The target was an exonuclease from Halobacteriales.

Target sequence: MFRGLDAAGGEADPVVKVADRRTFEGTVSVYLREGVTAVVADRQTRVRDTGEQVAAAGVVDSVEVVEWPEHVRDPPESAVAADALGLYDEFIDAVDAEPLVPFFETRSGAGSADRVVDLPAICVAYRVDGELAGLYPRWRDGHHDSIEDCLRALCTGERLRNLRPG

Starting nanobody sequence, numbered sequentially like the target: EVQLVESGGGVVQPGGSLRLSCAASGFTFSSSQMYWYRQAAGIERELIARISRNGRTSYVDSVKGRFTISRDNSENTMYLQMNSLRAEDTGLYYCAKGARYIVRGSKTIWGQGTLVTVSS

Co-folded model of the target and the binder:
Amino acid sequence: MFRGLDAAGGEADPVVKVADRRTFEGTVSVYLREGVTAVVADRQTRVRDTGEQVAAAGVVDSVEVVEWPEHVRDPPESAVAADALGLYDEFIDAVDAEPLVPFFETRSGAGSADRVVDLPAICVAYRVDGELAGLYPRWRDGHHDSIEDCLRALCTGERLRNLRPG
Amino acid sequence: EVQLVESGGGVVQPGGSLRLSCAASGFTFSSSQMYWYRQAAGIERELIARISRNGRTSYVDSVKGRFTISRDNSENTMYLQMNSLRAEDTGLYYCAKGARYIVRGSKTIWGQGTLVTVSS
């Protein structure tokens, strides 16, 4: 297992060859928000590229990259918005809403909407047998489980699961 | 193959009730968000209710308080209890399966629809 260093004296974290490293049974979904700044878009590109590399190397069963909207209304007005709201429901059922703040935010809706959910620019979900096993970003016991922590785990074979089994 | 089969439609008087069923097969029902849509003549299908895998629900204002979506994961069946029916509820009612994840290129899977007619 190898780890790269920062740009000043180092290299990017390499994806360790499958034969030499731990693999993760399960699937990874990468959710990327539309309409982001250039800095955020560069970060999204790194996440997308890492996801594709780890899938090609067999580190996980599959990686899916999905674009999702910046905001979804409840009740939703389209299948895309309804699917995104269903993802949010899955996440808050797993970890409650508080650990997801400020990455996901729920606001009171205007007009006929009961609420509006703001979705983050980048979210990664890891599922085993269809059940959520990892979720990034989130807070866990006062610690920030960041997108960068997720990328590191994928590249080096460190622990990707950050939810209790079952 | 994914299949969704709606039933329970019919002709009913205003103020009446109907219960629609959606029998599902060919996928893991307990892991899927499920929807009810309706389509009146000459109008686009509209989402009217959703139920998440864990039973969270949303309704559009026009049916809120009158319709109740539910699911029975042991029977792979979703329901729509429709009460206090109005003439404007007339239309084809479709159940639909959402993606377990939002996937590029995925499409909503639809049933064949069941006709509800509310007339005096």
């Amino acid at each position: 297992m190898f780890r790269g260093l920062d740009a000043a004296g180092g290299e990017a974290d390499p994806v360790v060859k499958v034969a030499d490293r731990r693999t993760f049974e399960g699937t990874v979904s990468v959710y990327l928000r539309e309409g982001v700044t250039a800095v955020v878009a560069d970060r999204q590109t790194r996440v997308r590229d890492t996801g594709e590399q780890v899938a090609a190397a067999g580190v996980v069963d599959s990686v899916e990259v999905v674009e999702w909207p910046e905001h979804v209304r409840d009740p939703p007005e389209s299948a895309v918005a309804a699917d995104a709201l269903g993802l949010y429901d899955e996440f808050i059922d797993a970890v409650d809403a508080e650990p997801l703040v400020p990455f996901f935010e729920t606001r009171s809706g205007a007009g006929s909407a009961d609420r509006v959910v703001d979705l983050p620019a980048i979210c990664v979900a890891y599922r085993v047998d269809g059940e959520l096993a990892g979720l990034y970003p989130r807070w866990r016991d006062g610690h920030h489980d960041s997108i960068e922590d997720c990328l590191r785990a994928l590249c080096t074979g460190e622990r990707l699961r950050n939810l209790r089994p079952g | 193959e994914v299949q969704l089969v709606e039933s329970g439609g019919g002709v009913v008087q205003p103020g009446g009730s109907l219960r629609l069923s959606c029998a599902a097969s060919g996928f893991t029902f307990s892991s899927s968000q499920m929807y009810w849509y309706r389509q009146a003549a000459g109008i686009e299908r509209e989402l009217i209710a959703r139920i998440s895998r864990n039973g969270r629900t949303s309704y559009v204002d026009s049916v809120k308080g009158r319709f109740t979506i539910s699911r029975d994961n042991s029977e792979n069946t979703m329901y729509l209890q429709m009460n206090s029916l109005r003439a404007e509820d007339t239309g084809l009612y479709y159940c639909a399966k959402g993606a377990r994840y939002i996937v590029r290129g995925s499409k909503t899977i639809w049933g064949q629809g069941t006709l509800v007619t509310v007339s005096s």

Nothing was measured at the bench; all structures and effects on binding were computed predictions.

## Mutant 1: Arg50Ser

Arg50, in the binder's CDR2, lay against target Leu85 and formed a salt bridge with Asp89, close to the like charge of target Arg115. Once Arg50Ser was introduced, the nanobody became a weaker predicted binder. No reliable binding pose emerged. Losing the salt bridge and packing probably outweighed any relief from repulsion, and the starting design remained the parent sequence.

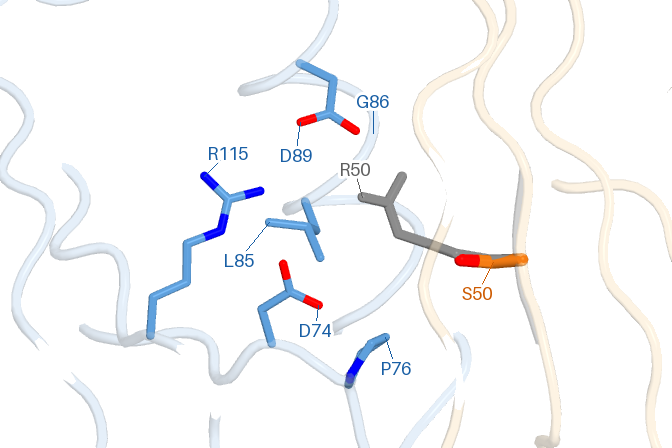
Arg50Ser overlaid on the parent pose near target Leu85, Asp89 and Arg115, with the old side chain gray, the new one orange and target residues blue. Throughout, dashed lines are the polar contacts of just the one model drawn; a bond that most other predictions lack is treated as absent in the text.

## Mutant 2: Gly98Lys

Gly98 of the binder's CDR3 only grazed target Asp83. With Gly98Lys, predicted binding deteriorated relative to the parent sequence. The mutant could not be placed with confidence. Although lysine can pair with aspartate, this position may have needed glycine's small size or backbone freedom.

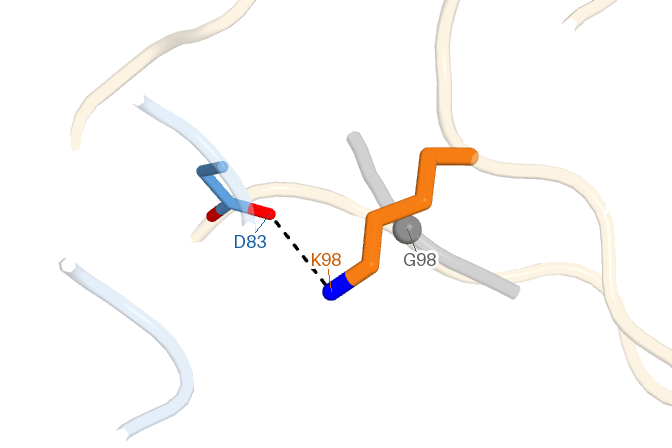
Gly98Lys beside target Asp83.

## Mutant 3: Arg50Lys and Ile102Val

Binder Arg50 paired with target Asp89, while Ile102 in CDR3 rested against target Val66, Asp83 and Leu87. Arg50Lys with Ile102Val, compared with the parent sequence, was predicted to reduce affinity. The new contacts were uncertain. Both conservative mutations shortened a side chain, so reach may have mattered at either site.

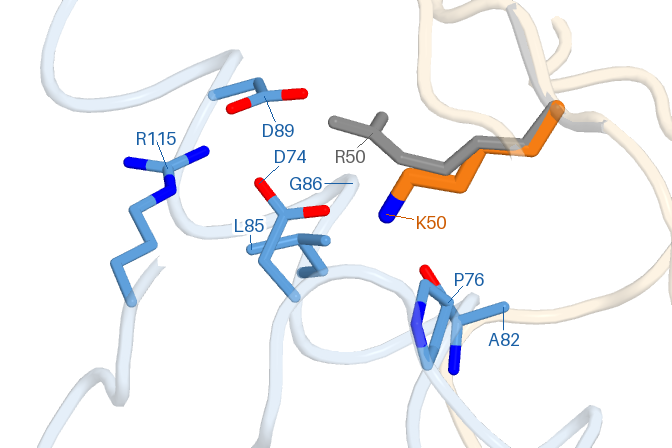
Arg50Lys overlaid on the parent pose near target Leu85, Asp89 and Arg115.

## Mutant 4: Gln33Leu

Gln33 in the binder's CDR1 hydrogen-bonded to the backbone of Ala82, in a target helix. Once Gln33Leu was introduced, the nanobody was expected to bind more weakly. It had no dependable pose, plausibly because leucine's nonpolar side chain could not supply that bond.

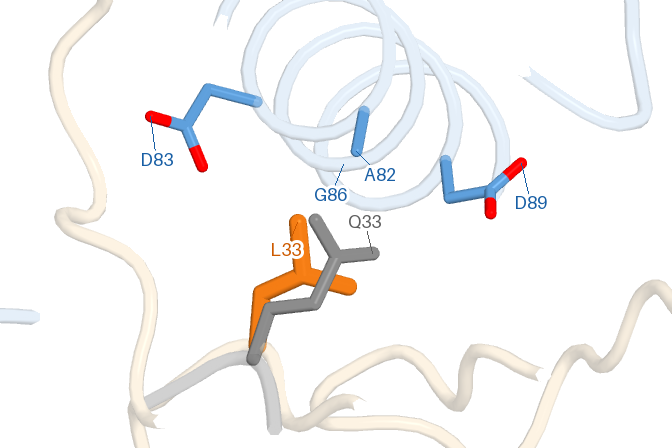
Gln33Leu with target Ala82, Asp83, Gly86 and Asp89.

## Mutant 5: Ser52Asp

Ser52 in the binder's CDR2 sat against target Asp89. For Ser52Asp, computed binding fell below that of the parent sequence. The bound arrangement was unresolved, but a carboxylate placed beside target Asp89 and Asp93 would probably have been repelled.

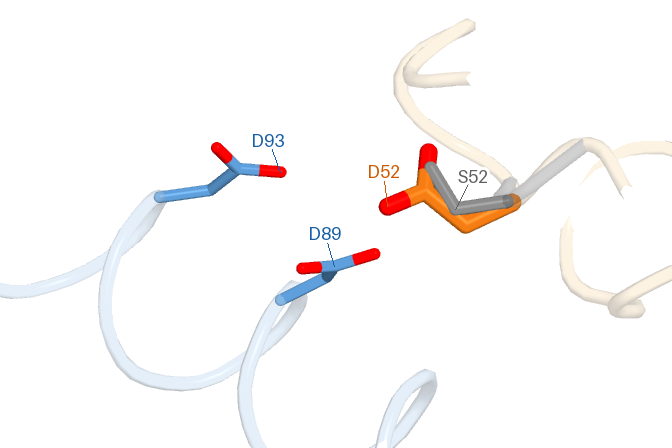
Ser52Asp overlaid on the parent pose beside target Asp89 and Asp93.

## Mutant 6: Ser52Arg and Thr108Trp

Binder Ser52 contacted target Asp89, and Thr108 in CDR3 brushed target Ala79. Ser52Arg with Thr108Trp was predicted to lower affinity compared with the parent sequence. No convincing complex resulted. Arginine offered a complementary charge, but either bulky replacement could have crowded the target helix.

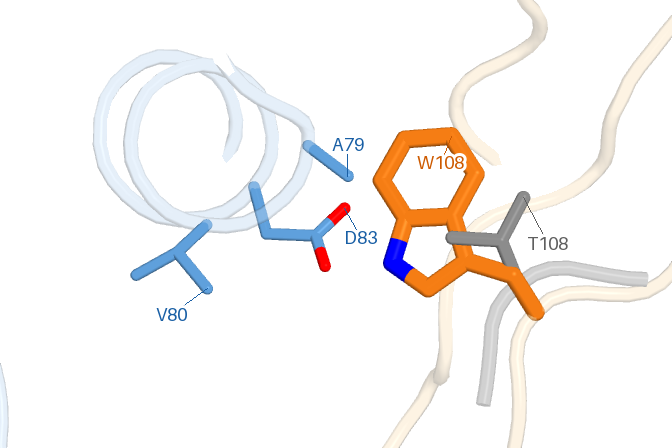
Thr108Trp overlaid on the parent pose near target Ala79, Val80 and Asp83.

## Mutant 7: Tyr35Leu and Arg50Tyr

Tyr35 in the binder's CDR1 leaned on target Ala82 and hydrogen-bonded to the backbone and side chain of Asp83; binder Arg50 engaged target Leu85 and Asp89. Once Tyr35Leu and Arg50Tyr were introduced, modelled binding weakened. The pose was indeterminate. Removal of the hydroxyl at 35, the charge at 50, or both was a likely cause.

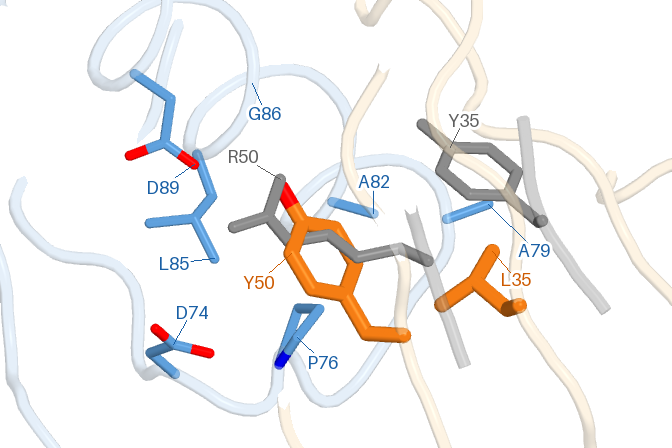
Tyr35Leu and Arg50Tyr near target Ala82, Leu85 and Asp89.

## Mutant 8: Gln33Tyr and Ile102Phe

Binder Gln33 bonded to the backbone of target Ala82, and binder Ile102 touched target Val66, Asp83 and Leu87. With Gln33Tyr and Ile102Phe, predicted binding deteriorated relative to the parent sequence, still the starting design. New contacts could not be assigned reliably. An aromatic ring may have fitted poorly at either position.

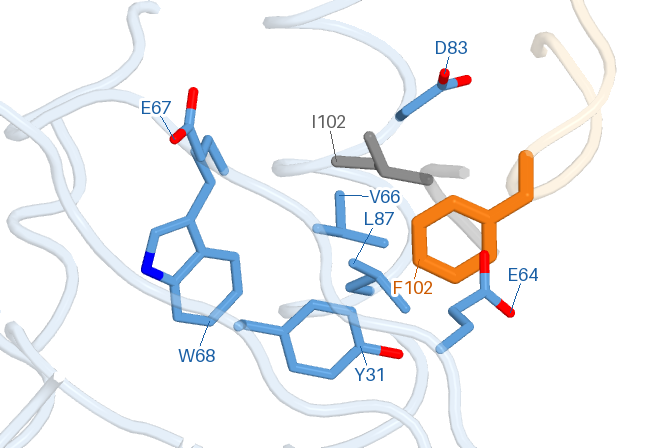
Ile102Phe among target Val66, Trp68, Asp83 and Leu87.

## Mutant 9: Ala99Asn

Ala99 in the binder's CDR3 made only glancing contact with target Asp83. Ala99Asn, compared with the parent sequence, was predicted to enhance affinity and was carried forward. Asn99 hydrogen-bonded to Asp83 through its own backbone, and binder Arg100 came to rest against target Arg127. The gain therefore seemed to reflect better seating of the loop more than a direct role for the new amide.

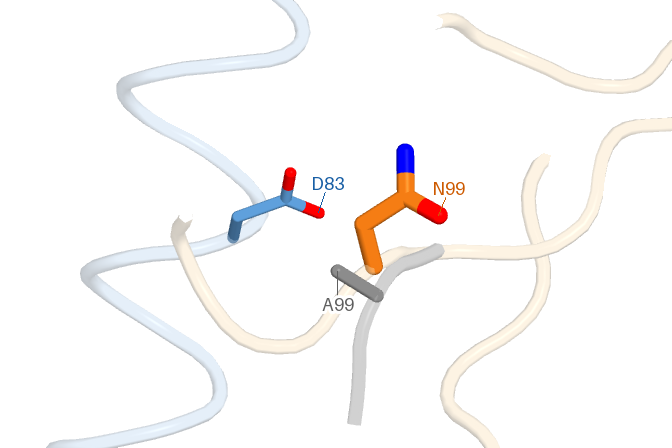
Ala99Asn beside target Asp83.

## Mutant 10: Asn54Gly

Asn54 in the binder's CDR2 hydrogen-bonded to target Asp93. Once Asn54Gly was introduced, the nanobody became a tighter predicted binder and the new parent sequence. Gly54 scarcely reached Asp93, but binder Arg53 gained packing against target Glu90 and recovered a hydrogen bond, seen in the starting design, to the backbone of target Gly130. Glycine's flexibility may have let its neighbour settle more favorably, repaying the lost bond.

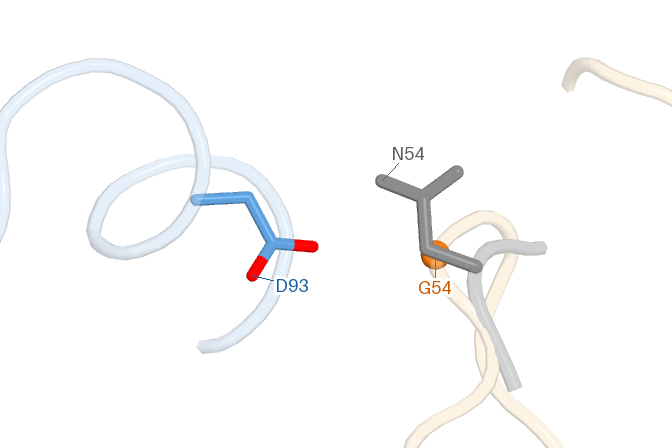
Asn54Gly beside target Asp93.

## Mutant 11: Tyr35Pro and Arg50Ser

Binder Tyr35 held target Ala82 and Asp83, while binder Arg50 held Leu85 and Asp89 along the same helix. For Tyr35Pro with Arg50Ser, computed binding deteriorated sharply relative to the parent sequence. No trustworthy pose was found. Both side chains' interactions were presumably forfeited, and proline may also have distorted the binder's backbone.

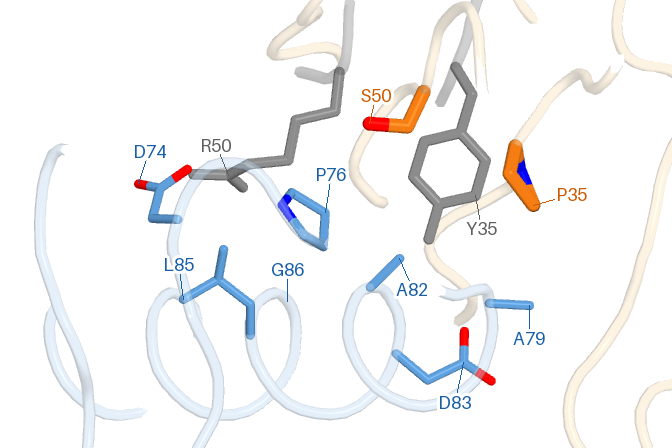
Tyr35Pro and Arg50Ser near target Ala82, Asp83 and Leu85.

## Mutant 12: Gly54Ala and Arg100Tyr

Binder Gly54 skimmed target Asp93, and Arg100 in CDR3 lay against the similarly charged target Arg127. Gly54Ala with Arg100Tyr, compared with the parent sequence, was predicted to reduce affinity. Ala54 remained marginal, while Tyr100 made a backbone hydrogen bond to target Tyr31 and touched Asp83, Gly86 and Leu87. However, binder Arg53 and Tyr101 lost their packing against target Glu90 and Val66, respectively. Either mutation may have displaced its neighbours at a net cost.

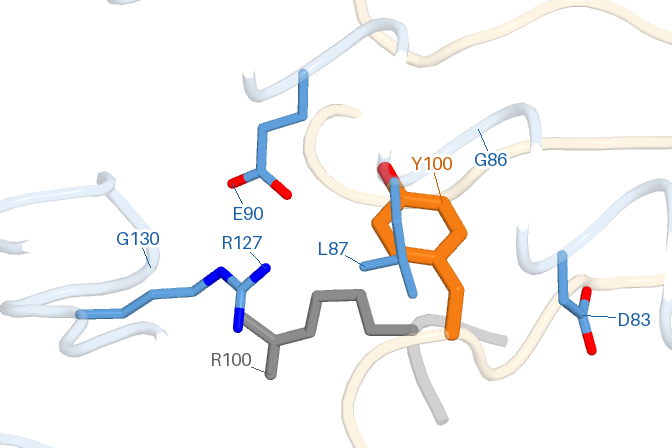
Arg100Tyr among target Asp83, Gly86, Leu87 and Arg127.

## Mutant 13: Tyr35Trp

Binder Tyr35 combined packing against target Ala82 with hydrogen bonding to Asp83. Once Tyr35Trp was introduced, the nanobody became a weaker predicted binder. Trp35 covered target Ala79, Ala82 and Asp83 but lacked the hydrogen bonds, suggesting that a broader ring could not replace tyrosine's hydroxyl.

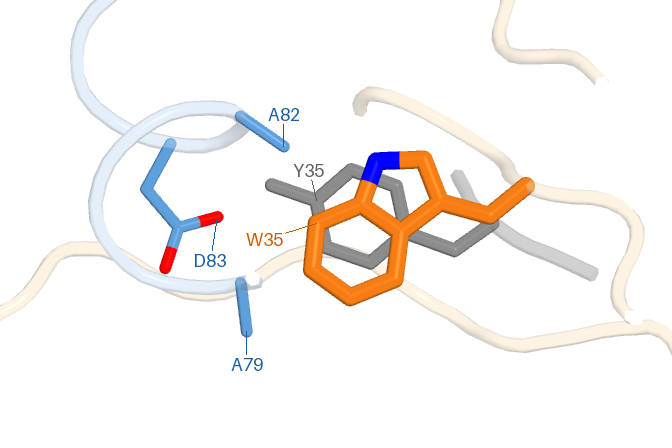
Tyr35Trp with target Ala79, Ala82 and Asp83.

## Mutant 14: Arg56Asn

Arg56 in the binder's CDR2 stretched across target Asp89 and Ile92 and formed a salt bridge with Asp93. With Arg56Asn, modelled binding declined relative to the parent sequence. Asn56 kept only the Asp89 contact, and binder Tyr101 lost its contact with target Val66. Arginine's length and charge both appeared useful at this acidic end of the helix.

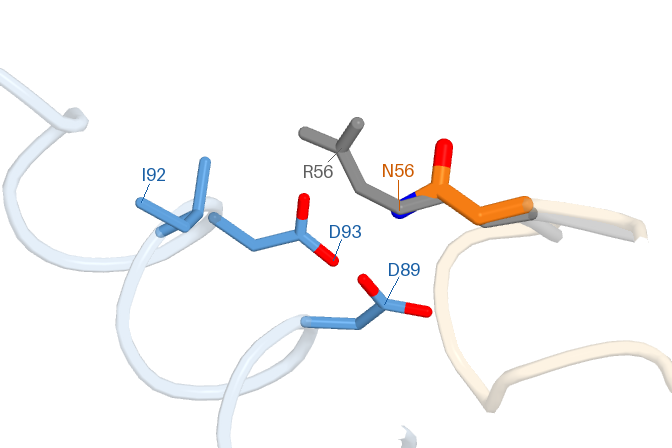
Arg56Asn with target Asp89, Ile92 and Asp93.

## Mutant 15: Ile102Leu and Val103Gly

In the parent's CDR3, Ile102 now touched target Val66 and Val80, whereas Val103 had no consistent partner. Ile102Leu with Val103Gly was predicted to enhance affinity over the parent sequence, and both were retained. Leu102 kept those contacts and added target Trp68, Asp83 and Ala84; Gly103 lightly met Asp83. Leucine's shape may have better suited this largely hydrophobic patch between strand and helix, or glycine may have eased its approach. Their contributions were not separated.

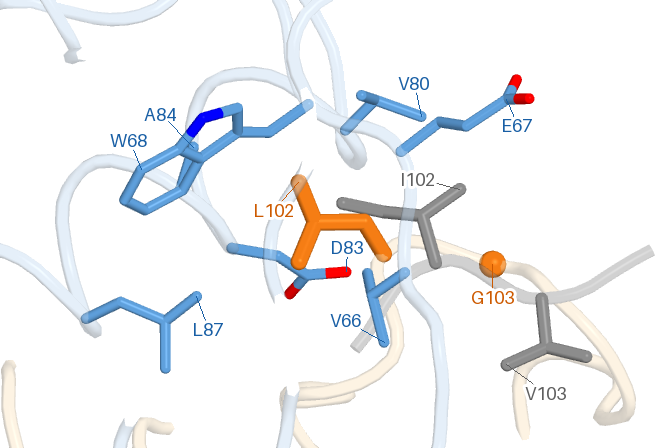
Ile102Leu and Val103Gly near target Val66, Trp68, Val80, Asp83 and Ala84.

## Mutant 16: Asn99Ser and Tyr101Arg

In the binder's CDR3, Asn99 bonded through its backbone to target Asp83, and Tyr101 lay on Glu64 and Val66 of a target strand. Once Asn99Ser and Tyr101Arg were introduced, predicted binding tightened, and the mutant became the parent sequence. Ser99 preserved the backbone bond, while Arg101 packed against Glu64 and formed a salt bridge with it. Binder Arg100 gained a backbone hydrogen bond to target Tyr31 and a salt bridge with Glu90. Better charge pairing was a plausible reason, although neither mutation was tested alone.

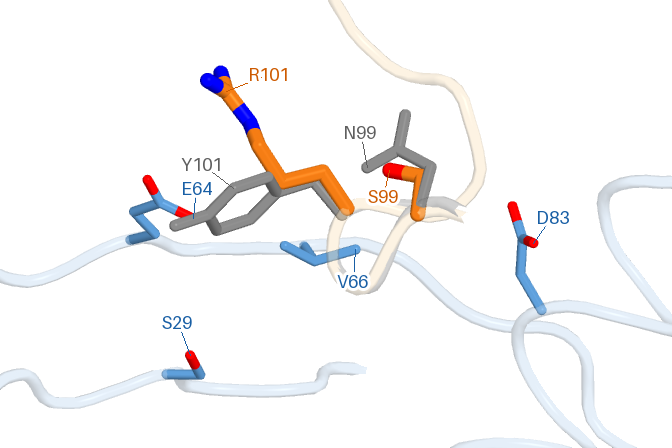
Asn99Ser and Tyr101Arg with target Ser29, Glu64, Val66 and Asp83.

## Mutant 17: Arg100Asn

Binder Arg100 bonded to target Tyr31, paired with Glu90 and rested against Leu87 and Arg127. For Arg100Asn, computed binding persisted essentially unchanged, and the parent sequence was kept. Asn100 retained the backbone bond to Tyr31 and the Leu87 contact. Elsewhere, binder Arg50 met target Pro76, and binder Arg53 approached the like charge of target Arg127. Loss of the salt bridge may have been offset by ending the repulsion between Arg100 and Arg127.

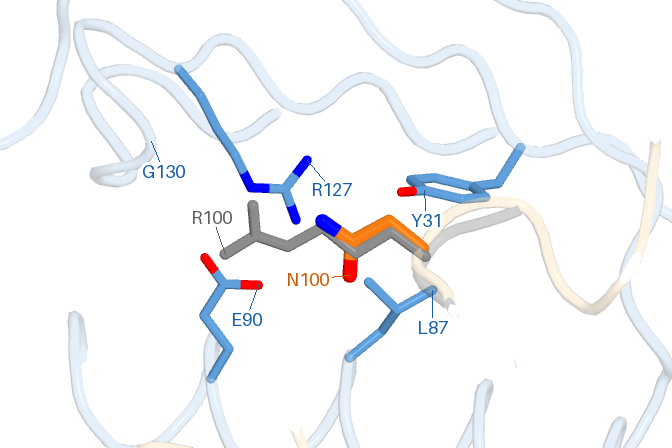
Arg100Asn among target Tyr31, Leu87, Glu90 and Arg127.

## Mutant 18: Arg53Tyr and Ser58Lys

In the binder's CDR2, Arg53 formed salt bridges with target Glu90 and Glu131 and bonded to the Gly130 backbone. Binder Ser58 hydrogen-bonded to target Asp74 and touched Pro75. Arg53Tyr with Ser58Lys, compared with the parent sequence, was predicted to reduce affinity greatly. The complex was left without a well-defined geometry. Lost charge pairing at 53, crowding at 58, or both could have been responsible.

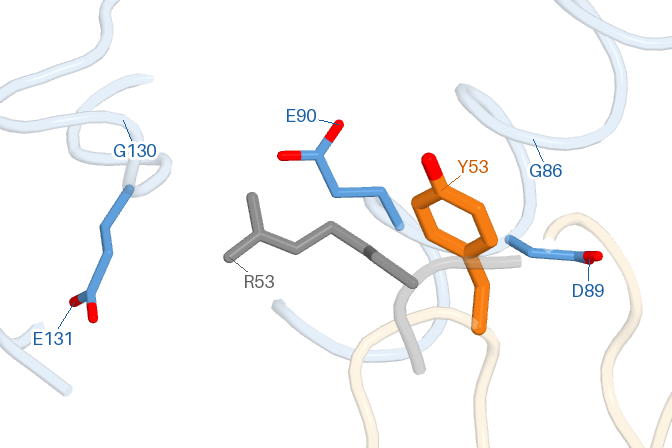
Arg53Tyr near target Glu90, Gly130 and Glu131.

## The resulting design and the target's preferences

Mutant 16 was the best of the series and was predicted to bind far better than the starting design, with a confidently modelled interface. It carried Asn54Gly, Ala99Ser, Tyr101Arg, Ile102Leu and Val103Gly.

Final sequence: EVQLVESGGGVVQPGGSLRLSCAASGFTFSSSQMYWYRQAAGIERELIARISRGGRTSYVDSVKGRFTISRDNSENTMYLQMNSLRAEDTGLYYCAKGSRRLGRGSKTIWGQGTLVTVSS

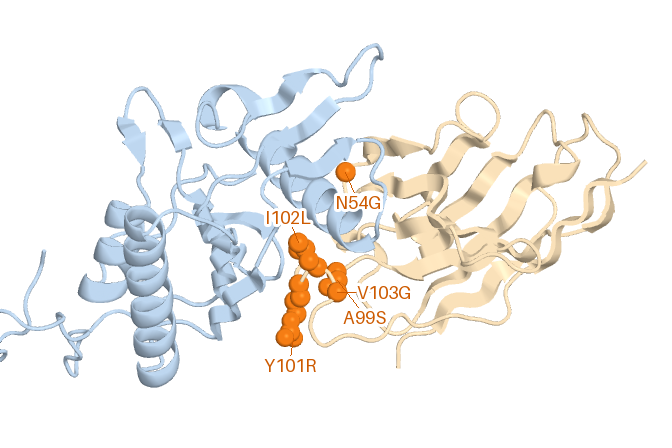
The whole final complex, with the target pale blue, the binder pale orange and side chains that differ from the start as orange spheres.

The predictions favored a binder that met the target's acidic surface with well-placed arginines: Arg50 at target Asp89, Arg53 at Glu90 and Glu131, Arg56 at Asp93, and Arg101 at Glu64. Single mutations supported the roles of Arg50 and Arg56, whereas Arg100 was replaceable by asparagine. Binder Lys64 and Arg104 also paired with target Asp114 and Glu67, but were never varied.

Along the target helix, the predictions favored hydrogen bonding from binder Gln33, the Tyr35 hydroxyl and the backbone of residue 99 to target Ala82 and Asp83. The preferred design also placed an aliphatic Leu102 against target Val66, Trp68, Val80 and Ala84, kept small serines at binder positions 52 and 58, and had glycines at 54 and 103, next to major contact residues.

The predictions disfavored removing the polar groups at binder positions 33 and 35, trading Arg50 or Arg56 for short neutral residues, placing an acid at 52, and putting lysine at 98. Bulky replacements at 52, 58 and 108 and aromatic rings at 53, 100 and 102 also fared poorly, though only in paired mutations that left the responsible change uncertain.